# Reading a nanobody interface, one replacement at a time

The target is probable inosine/xanthosine triphosphatase, which may be shown here as a single domain.

Target sequence: MKIIVASKNPVKINAVRLGFEQMFPNEHVVDVEGVSVPSGVRDQPLTFDETLTGARNRVDNAQTEYPDADYWVGLEGGVDLHGSDMAVSGWVVARDRDGLEGKSMTNTVYLPPKVAELVAGGMELGEADDIVFGTTNSKQSNGAVGILTGDVLKREEGFMMGVVGALIPHRNSELY

Starting nanobody, numbered sequentially along the chain, as is the target: EVQLVESGGGLVQAGGSLRLSCVASGIISNLDFMAWYRQPPGNERDWVATIVDDRTSYADSVKGRFTVSRDNAKNTLYLQMNSLEPEDTATYYCWDPDRKIWGQGTLVTVSS

The predicted pose of the binder on its target:
Amino acid sequence: MKIIVASKNPVKINAVRLGFEQMFPNEHVVDVEGVSVPSGVRDQPLTFDETLTGARNRVDNAQTEYPDADYWVGLEGGVDLHGSDMAVSGWVVARDRDGLEGKSMTNTVYLPPKVAELVAGGMELGEADDIVFGTTNSKQSNGAVGILTGDVLKREEGFMMGVVGALIPHRNSELY
Amino acid sequence: EVQLVESGGGLVQAGGSLRLSCVASGIISNLDFMAWYRQPPGNERDWVATIVDDRTSYADSVKGRFTVSRDNAKNTLYLQMNSLEPEDTATYYCWDPDRKIWGQGTLVTVSS
Repeated sequence: MKIIVASKNPVKINAVRLGFEQMFPNEHVVDVEGVSVPSGVRDQPLTFDETLTGARNRVDNAQTEYPDADYWVGLEGGVDLHGSDMAVSGWVVARDRDGLEGKSMTNTVYLPPKVAELVAGGMELGEADDIVFGTTNSKQSNGAVGILTGDVLKREEGFMMGVVGALIPHRNSELY
Repeated sequence: EVQLVESGGGLVQAGGSLRLSCVASGIISNLDFMAWYRQPPGNERDWVATIVDDRTSYADSVKGRFTVSRDNAKNTLYLQMNSLEPEDTATYYCWDPDRKIWGQGTLVTVSS
């Protein structure tokens, strides 16, 4: 089984590997390769609809550029700006060779008001986190969720659960 | 190649209302992601409001009093300001975060 992940981010690549191993424990050899493809949306998606569009665009672009695979998986993190609240979550989209597509969101958390204000003003979430939390380069690690929960919640686990959810149709193709 | 021009500022009594406009020129097809900032005299610019698609968000100090909207046909962003207070006195700027372009600003003075 060969899987193209439409990201070079190690957290996302490993989340895909773990999610496939959970959903298909009897499959031999999970060859998981991360690739860089554009999302076609803002670097910091500002709605969950834009986030989903980004994840789908990555699947489309990865399939076009790397057509010799069994699965293409897109993962996009984003926020949703709604009144005084700002939520952060991600979308996972998985497509197989037959064109069957599944999708799921990751866990959702709500950001501190000061982080939300900076992001609403145009700052990327990782940069806003660094400013408010007094850290550097946090966007490649566990991010705001890790800091805010003392590493109880991890981004990799959230993405892995999204991968599991996105694979529901592929484990149940007679029903979908 | 894109300019943002604010207008509608002026002197208003406390409790009054103003509507600010921000007209975009150049190659802007829509105003999908725009923000308003204000700079009180002698202070830094503060975030006021943001519009993204059909979403809006406001600073706590202006919630319920200010409304951001846009008219893409006119390439114009609006800020309706009601129940104005002397603390709202500032130069108001529109901001295009995607293009990183500020407007020139329009002064609002609220007298007590």

Every structure, contact and effect on binding below is computed, resting on how a structure prediction model judged the interface; nothing was measured.

## CDR3 against the glycine turn

The first candidate carries P97H, in the binder's CDR3. It is predicted to weaken binding greatly, so the template stays as it was. In the template, Pro97 of the binder rests against the target's Gly122, in a loop just after a helix. With His97 the model no longer settles on a reliable placement, so no new contact can be read. A likely reason is that histidine lacks proline's compact, rigid ring and brings a larger polar one to a tight spot.

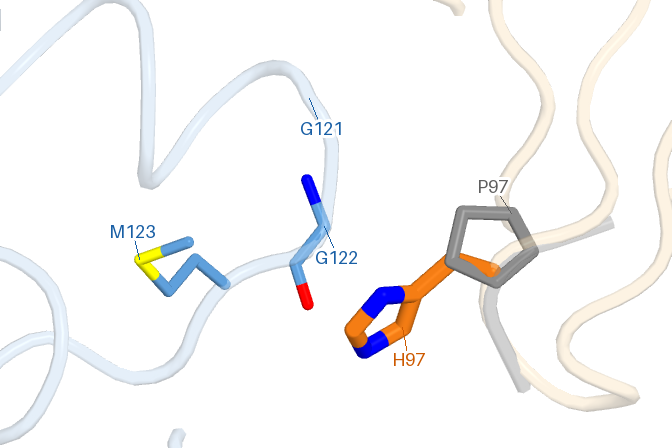
Close-up of P97H, with the old side chain in gray, the new one in orange and target residues Gly121, Gly122 and Met123 in blue. The close-ups each come from a single predicted structure, whose polar contacts are dashed; the text follows the consensus of the predictions, so the two can differ.

## CDR2 against the Asp80 strand

The next candidate carries R55T, in CDR2. Binding is predicted to weaken greatly, and the template is kept. Arg55 of the binder forms a salt bridge with the target's Asp80 and lies against Leu81, both on a strand. Thr55 is shorter and uncharged, so it cannot form that salt bridge, and the predicted pose loses its certainty. The missing positive charge probably matters here, since Asp80 is left without its partner.

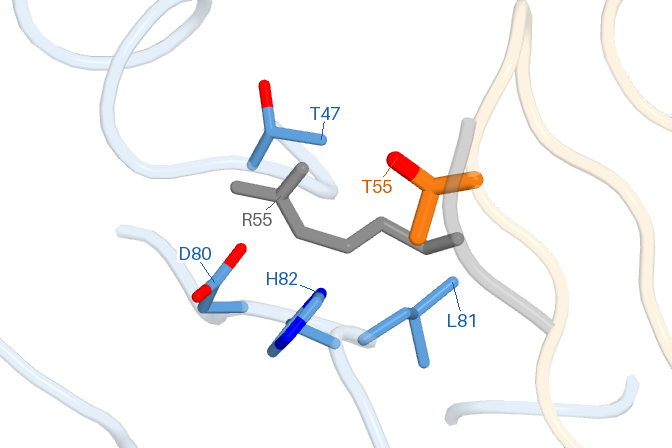
Close-up of R55T beside target residues Thr47, Asp80, Leu81 and His82.

Now two replacements arrive together, F33V/R55S, one in CDR1 and one in CDR2. The pair is predicted to weaken binding greatly, and the template does not change. Phe33 of the binder covers the target's Arg42, Leu46 and Gly122, while Arg55 holds Asp80. Neither new side chain has a dependable position in the model. Serine, like threonine, has no charge to offer Asp80, which may explain part of the loss. Valine also gives up an aromatic ring, and this candidate alone cannot divide the blame.

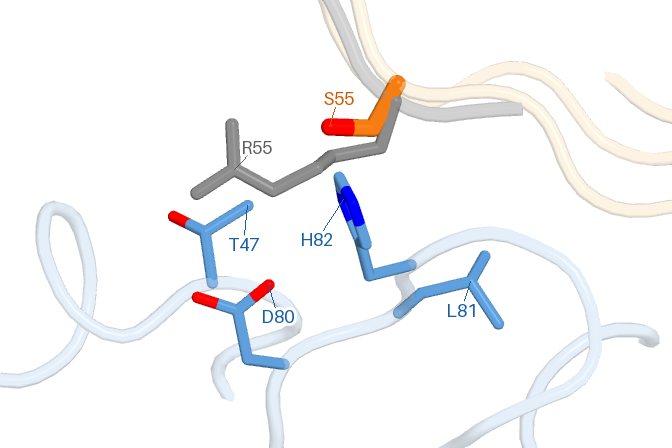
Close-up of R55S, laid onto the earlier design's pose, with target residues Thr47, Asp80, Leu81 and His82.

## CDR1 between Arg42 and Gly122

Position 33 is next replaced alone, as F33L. This candidate too is predicted to weaken binding greatly, and the template stands. Leucine is still greasy, yet the model cannot place the binder with confidence, and the contacts of Phe33 with Arg42, Leu46 and Gly122 are no longer supported. Hydrophobic character alone therefore seems insufficient; the flat aromatic ring is probably part of what this site uses.

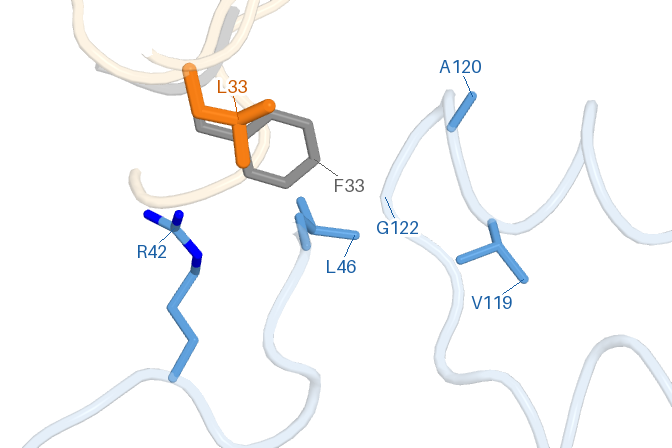
Close-up of F33L near target residues Arg42, Leu46, Val119, Ala120 and Gly122.

The same position then takes a charge, F33D. Binding is predicted to weaken greatly, and the template is unchanged. Asp33 is small and negative where Phe33 was broad and nonpolar. The nearby Arg42 of the target might look like an inviting partner, but no trustworthy pose shows the two meeting. The likely cost is the lost aromatic surface over Leu46, which a carboxylate cannot replace.

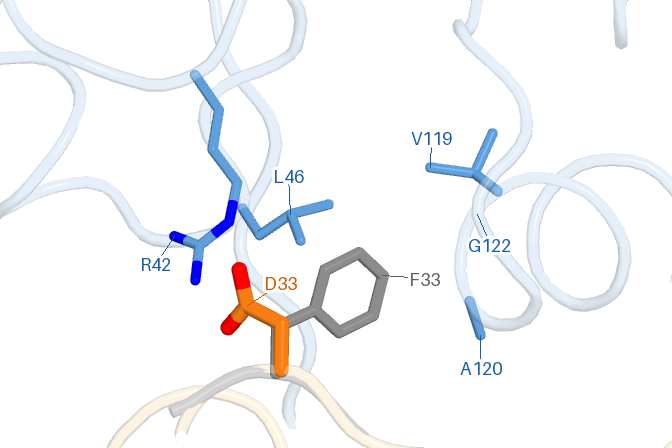
Close-up of F33D, laid onto the earlier design's pose, with target residues Arg42, Leu46, Val119, Ala120 and Gly122.

## The helix end: Trp95 and Thr50

In CDR3, the next candidate carries W95D. It is predicted to weaken binding greatly, and the template carries on. The side chain of Trp95 hydrogen-bonds to the backbone of the target's Gly121, at the end of a helix. Asp95 is much smaller and negatively charged, and the model gives no confident arrangement in which it takes over that role. Losing the large aromatic side chain, along with its hydrogen bond, is a plausible cause.

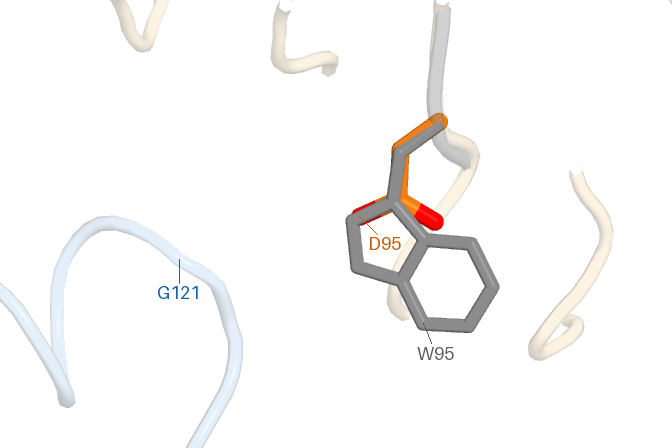
Close-up of W95D, laid onto the earlier design's pose, with target residue Gly121.

A CDR2 candidate follows, T50L. The prediction is again a large weakening of binding, and the template remains. Thr50 of the binder does two jobs at the target's Ala120: its side chain hydrogen-bonds to the backbone there, and it also sits snugly against the residue. Leu50 is greasy and bulkier, but its side chain cannot hydrogen-bond. That lost bond probably contributes to the uncertain pose.

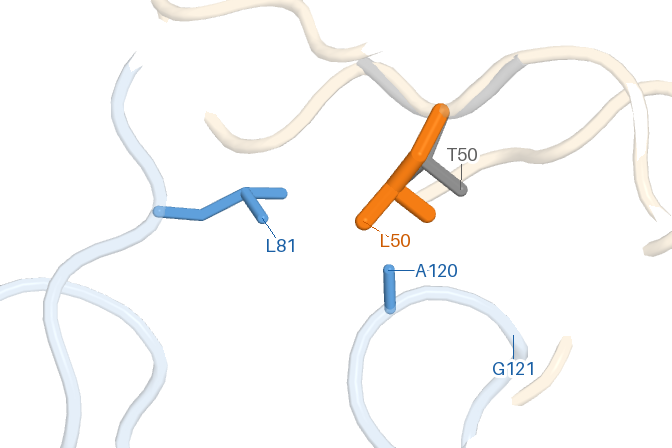
Close-up of T50L, laid onto the earlier design's pose, with target residues Leu81, Ala120 and Gly121.

The next candidate joins two replacements, F33W/T50N. Together they are predicted to weaken binding greatly, so neither enters the template. Trp33 keeps an aromatic ring but a larger one, and Asn50 keeps a polar group but a different shape. The model finds no firm pose for the pair. Size could be the trouble at either position, and since the two were not tried separately, the fault cannot be assigned.

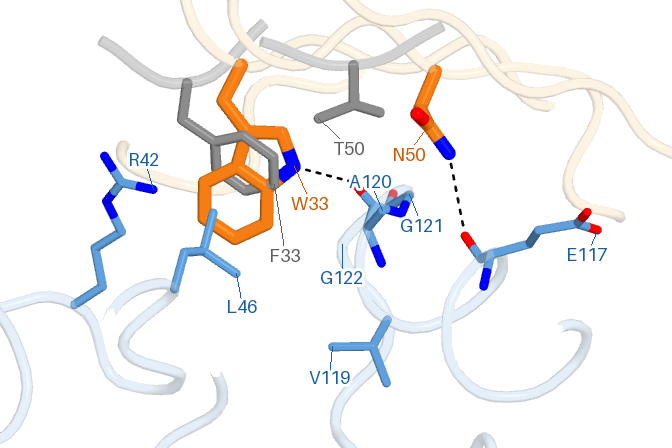
Close-up of F33W/T50N with target residues Arg42, Leu46, Glu117, Val119, Ala120, Gly121 and Gly122.

## The loop around Arg42 and Thr47

Here the replacements are D32W/D98R, in CDR1 and CDR3. The pair is predicted to weaken binding greatly, and the template is retained. Asp32 of the binder makes only slight contact with the target's Arg42, whereas Asp98 forms a salt bridge with it. Arg98 turns that attraction into a meeting of two positive charges, a likely source of harm. What Trp32 adds or costs cannot be separated out, because no reliable pose emerges.

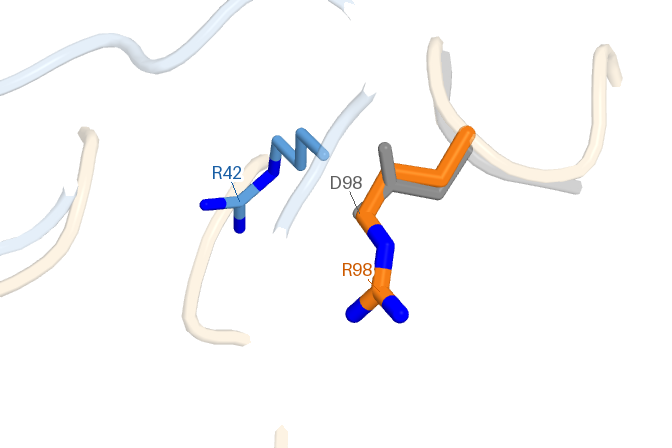
Close-up of D98R, laid onto the earlier design's pose, with target residue Arg42.

In CDR2, the next candidate carries D53P. Binding is predicted to weaken greatly, and the template holds. Asp53 only grazes the target's Thr47, so the lost contact hardly accounts for so large an effect. Proline restricts the backbone, and it may disturb the CDR2 loop that carries Thr50 and Arg55. That remains a guess, as the model offers no confident pose to inspect.

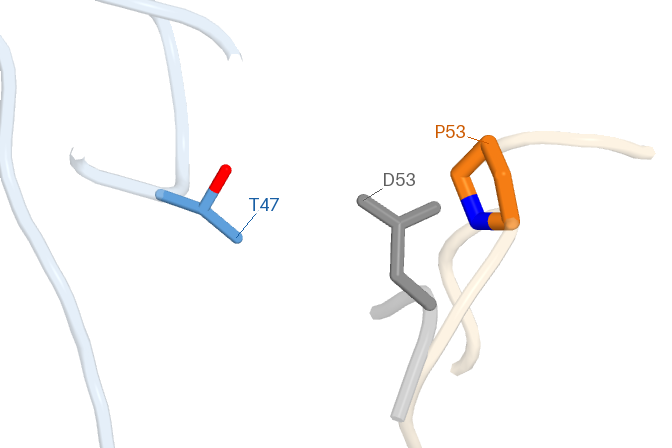
Close-up of D53P beside target residue Thr47.

## CDR1 and CDR2 side by side

Position 33 returns with F33Y. This candidate is predicted to strengthen binding, and it becomes the new template. Tyr33 still lies against the target's Arg42 and Leu46, and its side chain now hydrogen-bonds to the backbone of Val119 and Gly122. Elsewhere, Arg55 gains packing against Asp80, while Thr56 loses a backbone-to-backbone hydrogen bond with Gly83. The gain plausibly comes from keeping the aromatic ring and adding a hydroxyl that can hydrogen-bond.

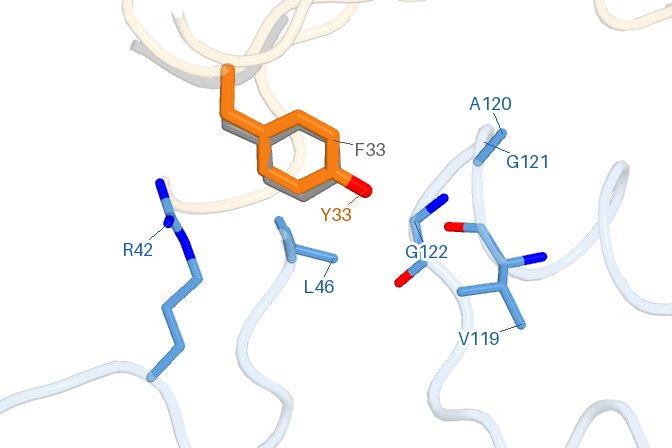
Close-up of F33Y with target residues Arg42, Leu46, Val119, Ala120, Gly121 and Gly122.

On that template, CDR2 receives S57L. Binding is predicted to strengthen greatly, and the candidate becomes the template. Ser57 touches the target's Leu81; Leu57 keeps that contact and spreads to Ser84 and Asp85. Pro97 also gains contact with Gly121, although the framework residue Tyr37 loses both its hydrogen bond and its packing there. The larger nonpolar side chain probably pays for this by covering more of the surface around Leu81.

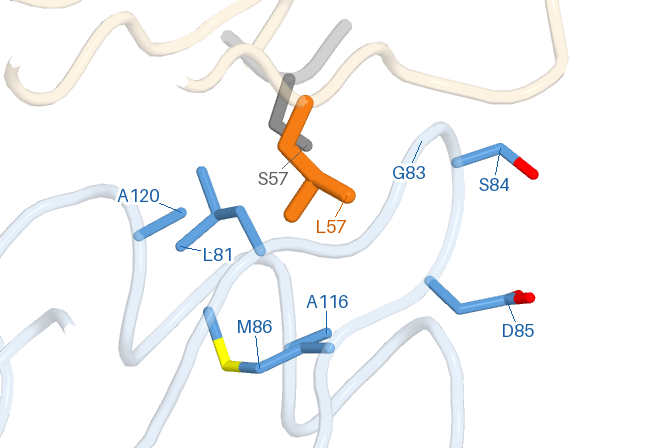
Close-up of S57L with target residues Leu81, Gly83, Ser84, Asp85, Met86, Ala116 and Ala120.

Two neighbouring CDR2 replacements come next, R55K/T56V. The pair is predicted to strengthen binding, and both are carried forward. Lys55 keeps the salt bridge with the target's Asp80 and the packing on Leu81, and its side chain adds a hydrogen bond to the backbone of Leu81, though Arg55's contact with Thr47 goes. Position 56 makes only marginal contact with Leu81 and Gly83 both before and after. Val52 of the binder gains packing on Leu81. The preserved positive charge fits the result, but the two replacements were never tested apart.

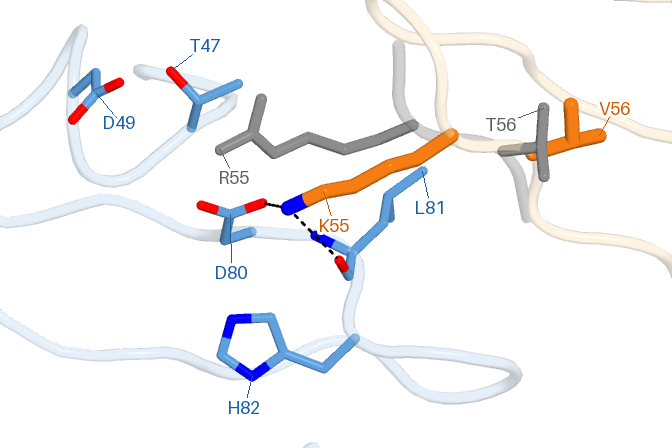
Close-up of R55K/T56V with target residues Thr47, Asp49, Asp80, Leu81 and His82.

## CDR3 on the updated template

The next candidate carries P97V. It is predicted to weaken binding, by a plain rather than a large margin, and the template stays put. Pro97 packs on the target's Gly121; Val97 makes only faint contact with Ala120, Gly121 and Gly122. Tyr33 also loses its hydrogen bonds to the backbone of Ala120 and Gly122. Valine is nonpolar too, so the missing rigid ring of proline may be what counts.

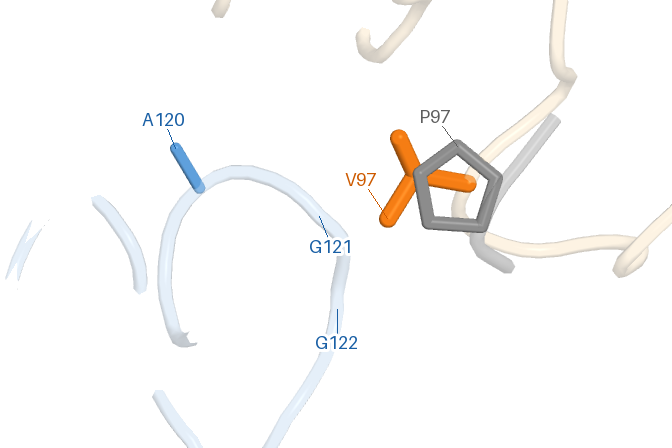
Close-up of P97V with target residues Ala120, Gly121 and Gly122.

Also in CDR3, a candidate carries D98K. It is predicted to weaken binding greatly, and the template is not replaced. Asp98 forms a salt bridge with the target's Arg42, and Lys98 keeps no stable contact with the target. Like charges facing each other are the probable reason, and this time no second replacement clouds the reading.

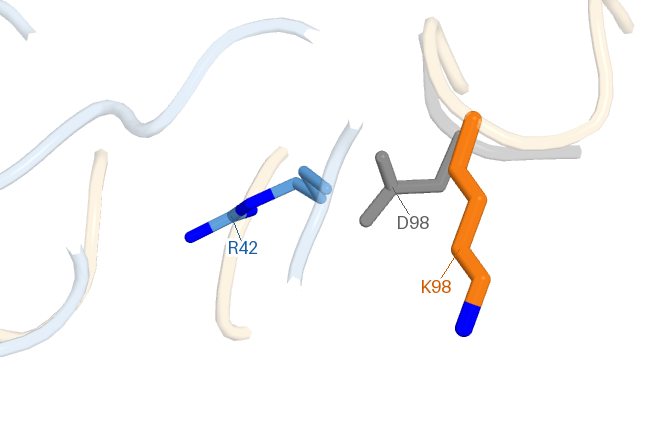
Close-up of D98K beside target residue Arg42.

The best design by prediction is therefore the template carrying F33Y, S57L and R55K/T56V, with a large predicted gain over the start: EVQLVESGGGLVQAGGSLRLSCVASGIISNLDYMAWYRQPPGNERDWVATIVDDKVLYADSVKGRFTVSRDNAKNTLYLQMNSLEPEDTATYYCWDPDRKIWGQGTLVTVSS

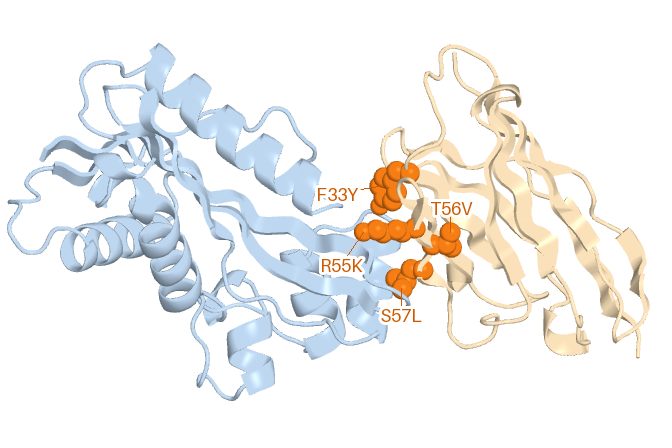
The whole final complex, target pale blue and binder pale orange, with the side chains that differ from the start as orange spheres.

## What this target wants from a binder

The predictions favor an aromatic side chain of moderate size at position 33, ideally tyrosine, which covers Arg42 and Leu46 and hydrogen-bonds to the backbone near the helix end. Valine, leucine, aspartate and tryptophan all fared badly there, though valine and tryptophan were tried only alongside other replacements.

At position 55 they favor a long, positively charged side chain facing Asp80. Arginine and lysine both make the salt bridge; threonine and serine cannot. Whether lysine truly surpasses arginine is open, because it came with T56V. At position 57, a sizeable nonpolar side chain suits the surface around Leu81.

Position 98 calls for a negative charge opposite Arg42, and a positive one should be avoided. Position 97 is best left as proline, and position 95 as tryptophan, where only aspartate was tried. Threonine at position 50 is the safe choice for Ala120: leucine fails alone, while asparagine was seen only with F33W. Finally, proline at position 53 is best avoided, even though the aspartate there scarcely touches the target.